Biochemist: What is the target, and where does the binder sit on it?

Structural biologist: It is an AraC/XylS-type helix-turn-helix protein from Gammaproteobacteria. The site combines a loop near its N-terminus with helices further along the chain, offering both acidic and hydrophobic side chains. Every structure and change in binding discussed here is computed, not measured.

Biochemist: The target sequence is: MSSKLSGVLSEDQVHLEPDLNLLRLAKQVGEPAQYVSQTLSQQLDTNFFDFINRARVEAAKALLTNTVDSVLDIAYATGFNWRSSFYKAFRHYTNQTPSQYRNA

The starting binder is a nanobody: QVQLVESGGGLVQAGDSLRLACAASGITFSIYIMGWFRQAPGKEREYIARIYWSNGNTYYADSVKGRYTISRDNAKNTAYLQMNSLKPEDTANYYCAADVPIIIGGRRYKKLYWGQGTQVTVSS

Co-folded model of the target and the binder:
Amino acid sequence: MSSKLSGVLSEDQVHLEPDLNLLRLAKQVGEPAQYVSQTLSQQLDTNFFDFINRARVEAAKALLTNTVDSVLDIAYATGFNWRSSFYKAFRHYTNQTPSQYRNA
Amino acid sequence: QVQLVESGGGLVQAGDSLRLACAASGITFSIYIMGWFRQAPGKEREYIARIYWSNGNTYYADSVKGRYTISRDNAKNTAYLQMNSLKPEDTANYYCAADVPIIIGGRRYKKLYWGQGTQVTVSS
Repeated sequence: MSSKLSGVLSEDQVHLEPDLNLLRLAKQVGEPAQYVSQTLSQQLDTNFFDFINRARVEAAKALLTNTVDSVLDIAYATGFNWRSSFYKAFRHYTNQTPSQYRNA
Repeated sequence: QVQLVESGGGLVQAGDSLRLACAASGITFSIYIMGWFRQAPGKEREYIARIYWSNGNTYYADSVKGRYTISRDNAKNTAYLQMNSLKPEDTANYYCAADVPIIIGGRRYKKLYWGQGTQVTVSS
């Protein structure tokens, strides 16, 4: 199960989809949503939002260091719909603002 | 290299319709998402409509749901925004945007490209 979840991130880039939800993720891995949620909590010690947002922030880090794209463009390119959600997630996982991360 | 060209903006009266078009050129890979943002004076840019290029799924902001329709012509790399029942509060600069894949260190990411914007003005 956990390898299927990692695979849809690395191979299909599903975390970049702004309208992804637990039902869509479950459908993509071919498993019931309850089983996916259970796997995230019990095997990976996480939940859907944390699992997806961590992957989105990793993609944002790569874009911040390898492109000159604006911070807000990167937020939208990595699946966030709101400026506040992106900044909150980025600070949560990196302890930095996106601008601090780029300039470090 | 990638360019988005918007057309179809203008001055209309409340209740009228307009159709915007956005043609993409210089695309090396397929488009992931094509969509429309709008920005009224003194406000932040709002993501109002998007279409997933591979499957045609659409999403709309509540502010335009039921009045706006996004569609695509994959052969022309063109998205369309049909705007019906226009209201004065729909007055804004409308920006087309496209997510296009880029490769960094052997991995695929998305890069967002913008058109220059087209003004829509809805008078009462």

Structural biologist: Numbering runs sequentially along each chain, with no antibody scheme. Each variant is built on and compared with the reference, the best design so far.

Biochemist: What does Y109W do in the binder's CDR3?

Structural biologist: Computed binding goes down. Y109 lies against the target's helical A59, A62 and L63, and tryptophan loses A59. Binder Y32 picks up target E17, but the larger ring probably fits this hydrophobic patch less well. The start remains the reference.

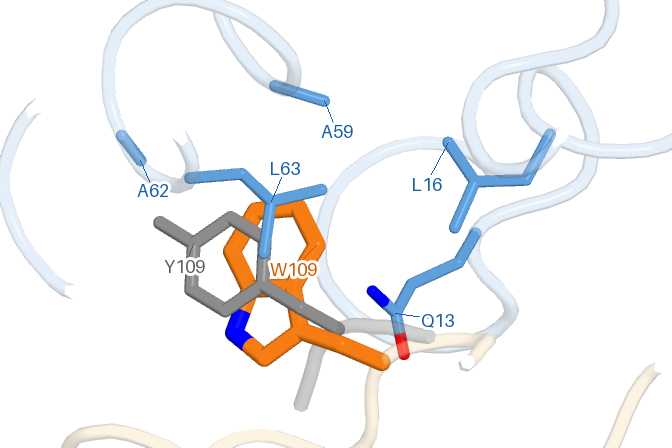
Y109W near target A59, A62 and L63, with the old side chain gray, the new one orange and target residues blue, as in all close-ups. Only one of the repeated predictions is pictured each time, with dashes for its possible hydrogen bonds; the text counts only contacts that most of the models share.

Biochemist: And R108N, next door?

Structural biologist: It raises computed binding and becomes the reference. The arginine only grazes target Q13, whereas N108 makes a backbone hydrogen bond to it, and binder Y32 gains a hydrogen bond to target E17. A shorter, neutral side chain may let the loop settle more comfortably.

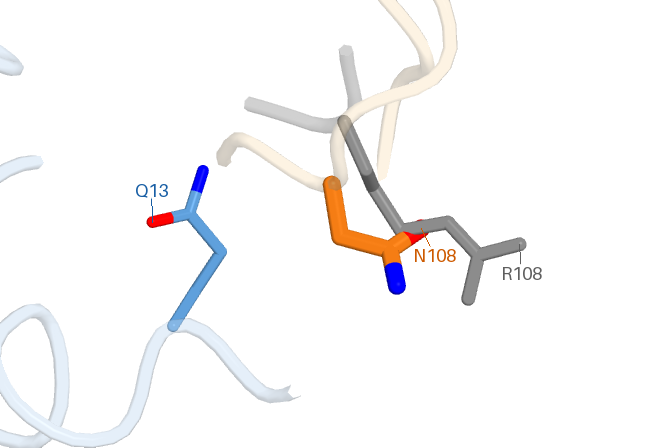
R108N beside target Q13.

Biochemist: What about Y52F and Y59L in CDR2, with Y109E?

Structural biologist: Computed binding falls sharply, and no reliable pose emerges. In the reference, Y52 hydrogen-bonds to target E17 and D19, and Y59 rests on D19. The variant removes both hydroxyls and puts a charge where Y109 meets the hydrophobic patch. Any of these could be responsible.

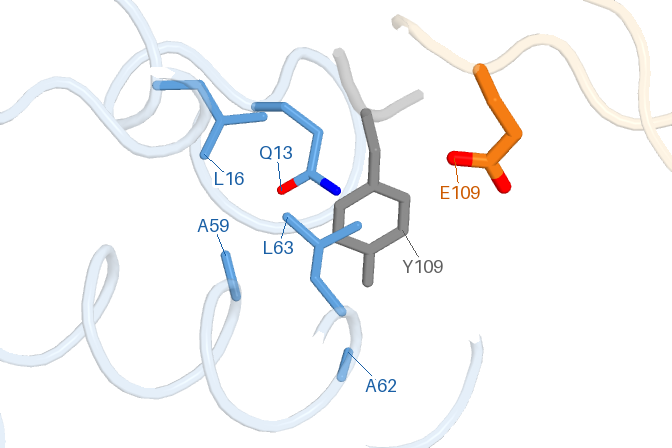
Y109E laid onto the earlier design's pose, near target A59, A62 and L63.

Biochemist: Suppose CDR3 takes Y109F, K111R and L112M.

Structural biologist: Computed binding holds about level, so the reference stays. F109 covers the same patch as tyrosine, R111 keeps the salt bridge to target D69, and M112 adds target D73 to the leucine's contacts with Y76 and A77. The N108 bond to Q13 disappears. Together, these conservative mutations seem tolerated.

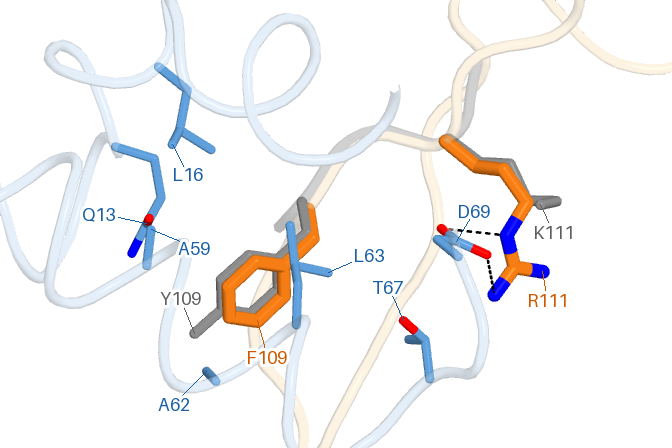
Y109F and K111R near target A59, A62, L63 and D69.

Biochemist: How do R50K and Y59R in CDR2 fare with I104A in CDR3?

Structural biologist: There is a large drop in computed binding, with no trustworthy placement. Binder R50 normally leans on target P18, forms a salt bridge with D19 and hydrogen-bonds to N81. Lysine keeps the charge but lacks the branched tip that may bridge them. The variant also gives up the Y59 ring at D19 and trims I104, which touches target N66, so the cause is unresolved.

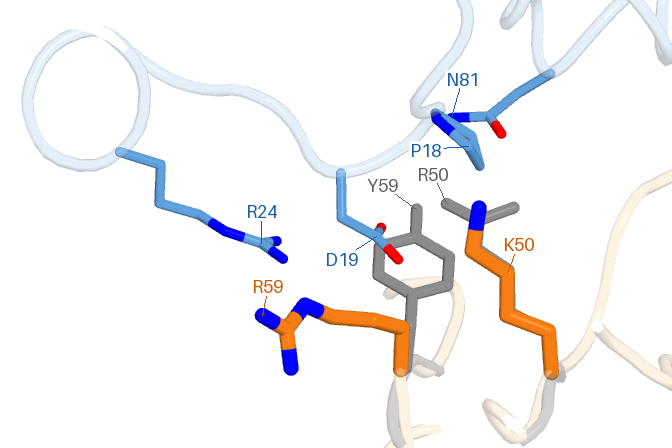
R50K and Y59R laid onto the earlier design's pose, with target P18, D19, R24 and N81.

Biochemist: And R50K with Y52T and Y109F?

Structural biologist: Computed binding goes far down, and the binder's position is again uncertain. Threonine is probably too short to replace the Y52 bonds to target E17 and D19. Since F109 has already appeared in a tolerated combination, suspicion falls on the CDR2 mutations.

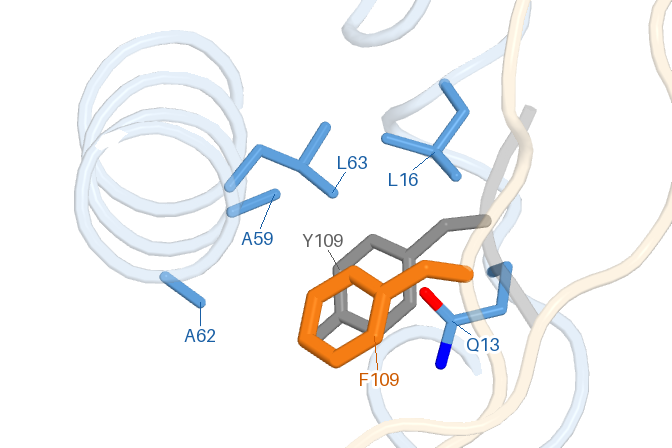
Y109F near target A59, A62 and L63.

Biochemist: What happens with R50G alone?

Structural biologist: Computed binding plunges, leaving no dependable pose. Glycine has no side chain to meet target P18, D19 or N81. This isolates position 50 and suggests that its arginine anchors the interface.

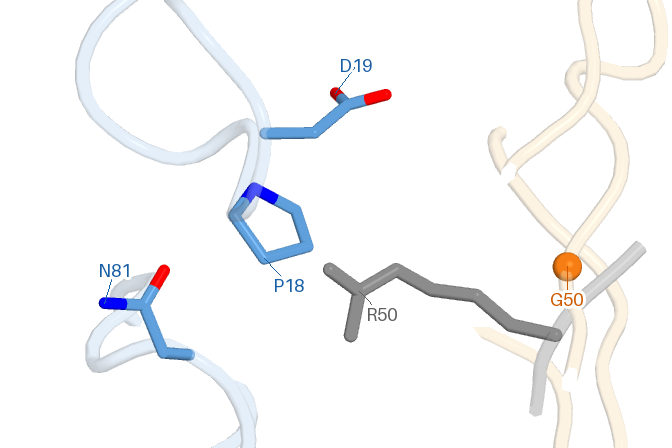
R50G with target P18, D19 and N81.

Biochemist: Take R50K, Y109F and K110N together.

Structural biologist: They send computed binding steeply down, without a convincing complex. Binder K110 in the reference lies along target L16 and A77, and asparagine offers less reach and less hydrocarbon. But R50 is replaced too, so the effect of N110 can't be separated.

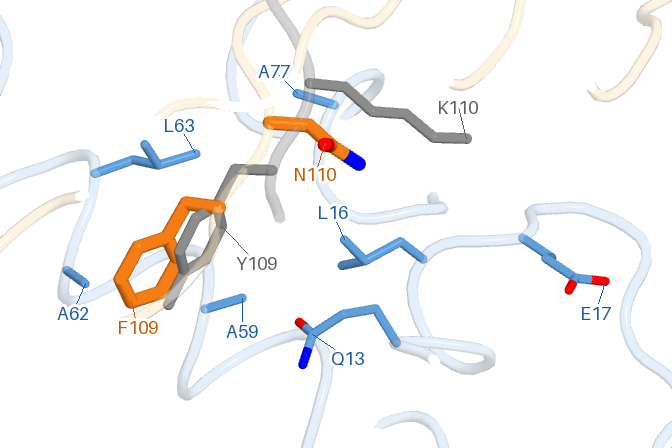
Y109F and K110N near target L16, A59, A62, L63 and A77.

Biochemist: What about I33V in CDR1, with R50Q and L112W?

Structural biologist: Computed binding drops heavily. V33 lets go of target P18, and neutral Q50 trades the arginine's contacts for a hydrogen bond to E17. Binder Y52 and Y59 lose their interactions with D19, and Y32 its bond to E17. W112 still meets target Y76 and A77, and new framework contacts appear, but these apparently can't replace the grip around D19.

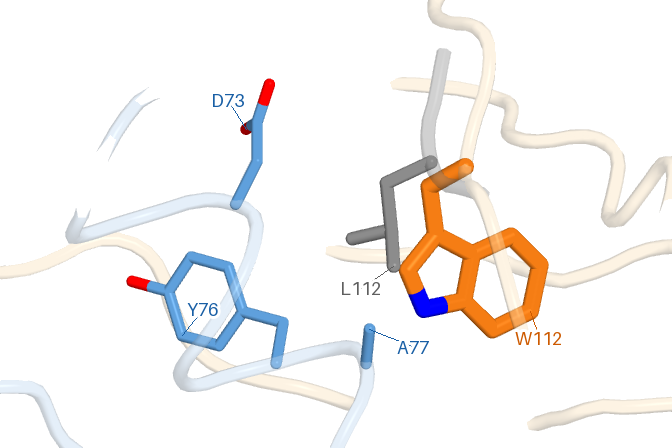
L112W beside target D73, Y76 and A77.

Biochemist: And Y32F, S54R and L112I, one in each CDR?

Structural biologist: Computed binding goes up, and this becomes the reference. I112 sits against target D73 and Y76, where leucine met Y76 and A77, and binder Y52 gains a hydrogen bond to the D19 backbone. Position 54 has no lasting contact before or after. Meanwhile F32 gives up the bond to E17, and binder N108 and E44 lose theirs to target Q13 and S84. Better seating at D19 might outweigh those losses, but no single mutation can be credited.

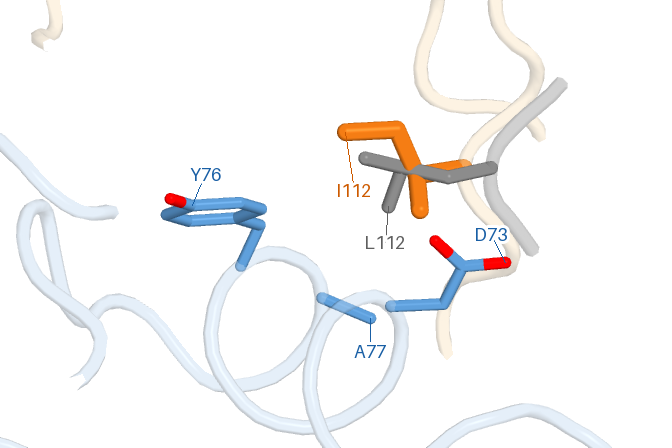
L112I beside target D73, Y76 and A77.

Biochemist: What follows from Y109I, K110M and K111H?

Structural biologist: A large fall in computed binding. I109 keeps only L63 of the hydrophobic patch, M110 keeps target L16 but loses A77, and H111 makes a hydrogen bond to D69 in place of a salt bridge. Binder I33 also leaves P18. Losing the ring and both positive charges plausibly loosens CDR3.

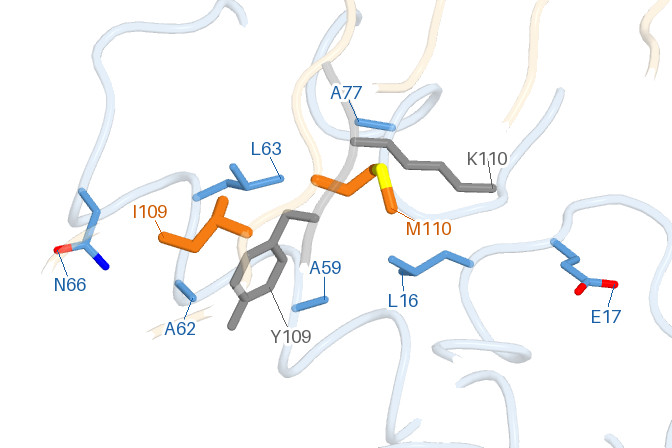
Y109I and K110M near target L16, A59, A62, L63 and A77.

Biochemist: How about R50K, Y59K and I104F?

Structural biologist: Computed binding is far lower, with no credible pose. The lysines could in principle pair with target D19, yet charge alone seems no substitute for the shapes of R50 and Y59. The bulkier F104, at the position facing target N66, can't be judged separately.

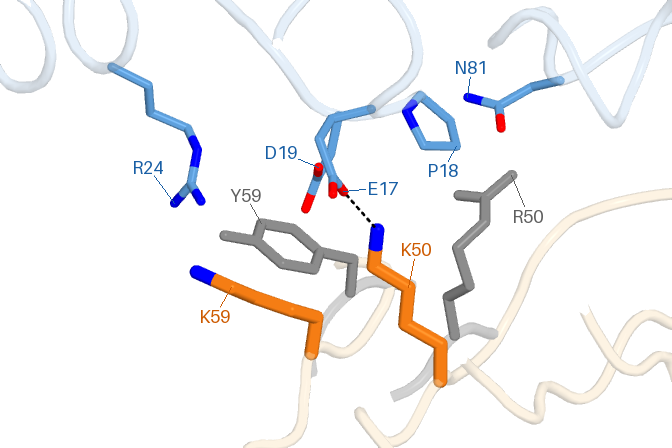
R50K and Y59K with target P18, D19, R24 and N81.

Biochemist: And I33L, Y52F and Y59F?

Structural biologist: Down goes computed binding, by a wide margin. L33 still touches target P18, and F59 still touches D19. But F52, lacking a hydroxyl, loses its hydrogen bonds to D19 and rests on E17 instead. The R50 salt bridge goes too, although binder Y47 gains a bond to D19. I infer that the Y52 hydroxyl helps organize this cluster, though it isn't changed alone.

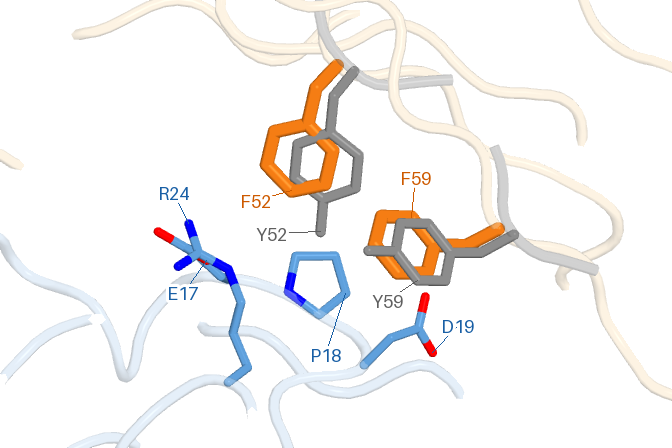
Y52F and Y59F with target E17, P18, D19 and R24.

Biochemist: What do N55D and N57D in CDR2 do with D99R in CDR3?

Structural biologist: They lift computed binding, and the variant becomes the reference. None of the old residues holds the target steadily. Now D57 forms a salt bridge with target R24, D55 brushes it, and R99 hydrogen-bonds to the backbone of target Y76. Binder F32 and N108 also settle against L16 and Q13, while Y47 leaves N81. The new polar pairings probably extend the interface, though their shares are unknown.

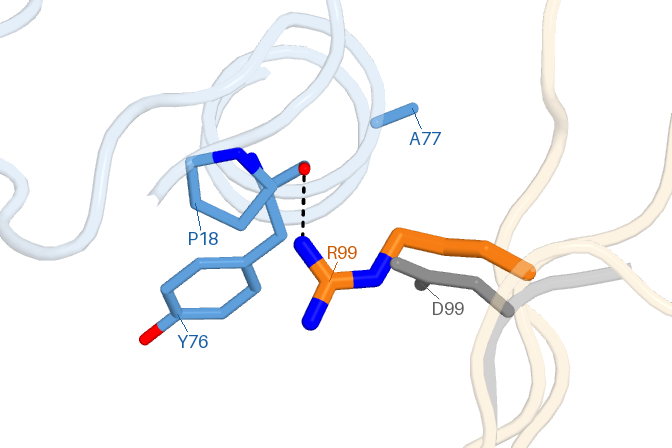
D99R with target P18, Y76 and A77.

Biochemist: What about K110L by itself?

Structural biologist: Computed binding declines. Leucine touches target L16 just as lysine does, but binder F32 loses L16 and E17, and R50 loses P18, while framework Y47 gains contacts with P18, D19 and N81. The lysine's length or charge may help position its neighbors against this acidic loop.

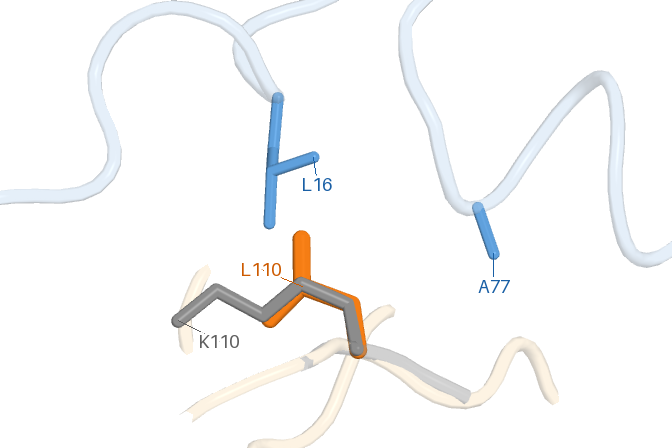
K110L beside target L16 and A77.

Biochemist: And N108R?

Structural biologist: Computed binding goes down a long way. N108 rests against target Q13, and the restored arginine makes a backbone hydrogen bond there. That small change doesn't explain so large a loss, but the direction agrees with the earlier preference for asparagine.

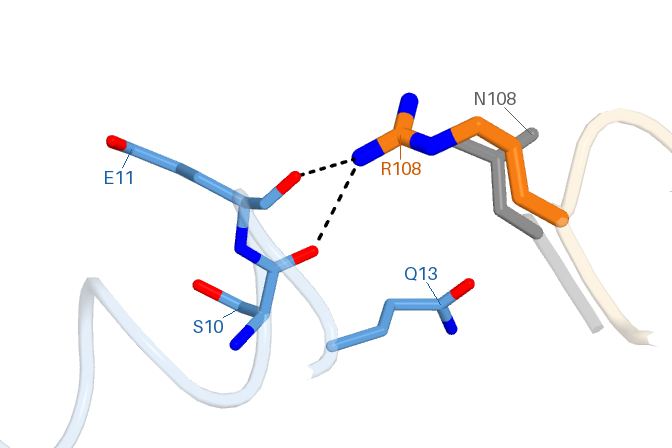
N108R near target S10, E11 and Q13.

Biochemist: Which design comes out best overall?

Structural biologist: The one carrying Y32F, S54R, N55D, N57D, D99R, R108N and L112I. Its computed binding is far above the start's, and its interface is predicted with confidence.

Its sequence is: QVQLVESGGGLVQAGDSLRLACAASGITFSIFIMGWFRQAPGKEREYIARIYWRDGDTYYADSVKGRYTISRDNAKNTAYLQMNSLKPEDTANYYCAARVPIIIGGRNYKKIYWGQGTQVTVSS

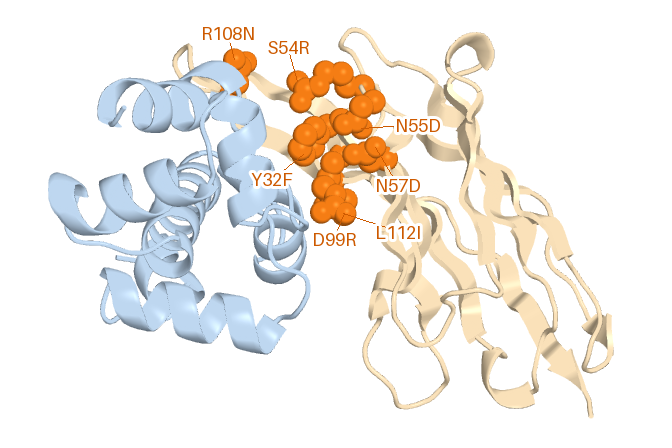
The whole final complex, with the target pale blue, the binder pale orange and side chains that differ from the start as orange spheres.

Biochemist: So what does this target want from a binder?

Structural biologist: The predictions favor a precise grip on the target's P18 and D19: arginine at binder position 50, tyrosines at 52 and 59, and isoleucine at 33. Support is strongest for R50, since the others change only in combinations. Beside them, the best design pairs an aspartate at 57 with target R24 and an arginine at 99 with the backbone of target Y76.

In CDR3, they favor asparagine over arginine at 108, a tyrosine-sized ring at 109 for the target's A59, A62 and L63, lysine at 110 along L16, a positive charge at 111 for D69, and an aliphatic side chain at 112 against Y76. The binder's framework F37 and W114 also cover Y76.

They argue against tryptophan at 109, leucine at 110 and, more tentatively, removing the Y52 hydroxyl. Above all, avoid replacing R50: every variant that does so, even with lysine, shows a large loss of computed binding.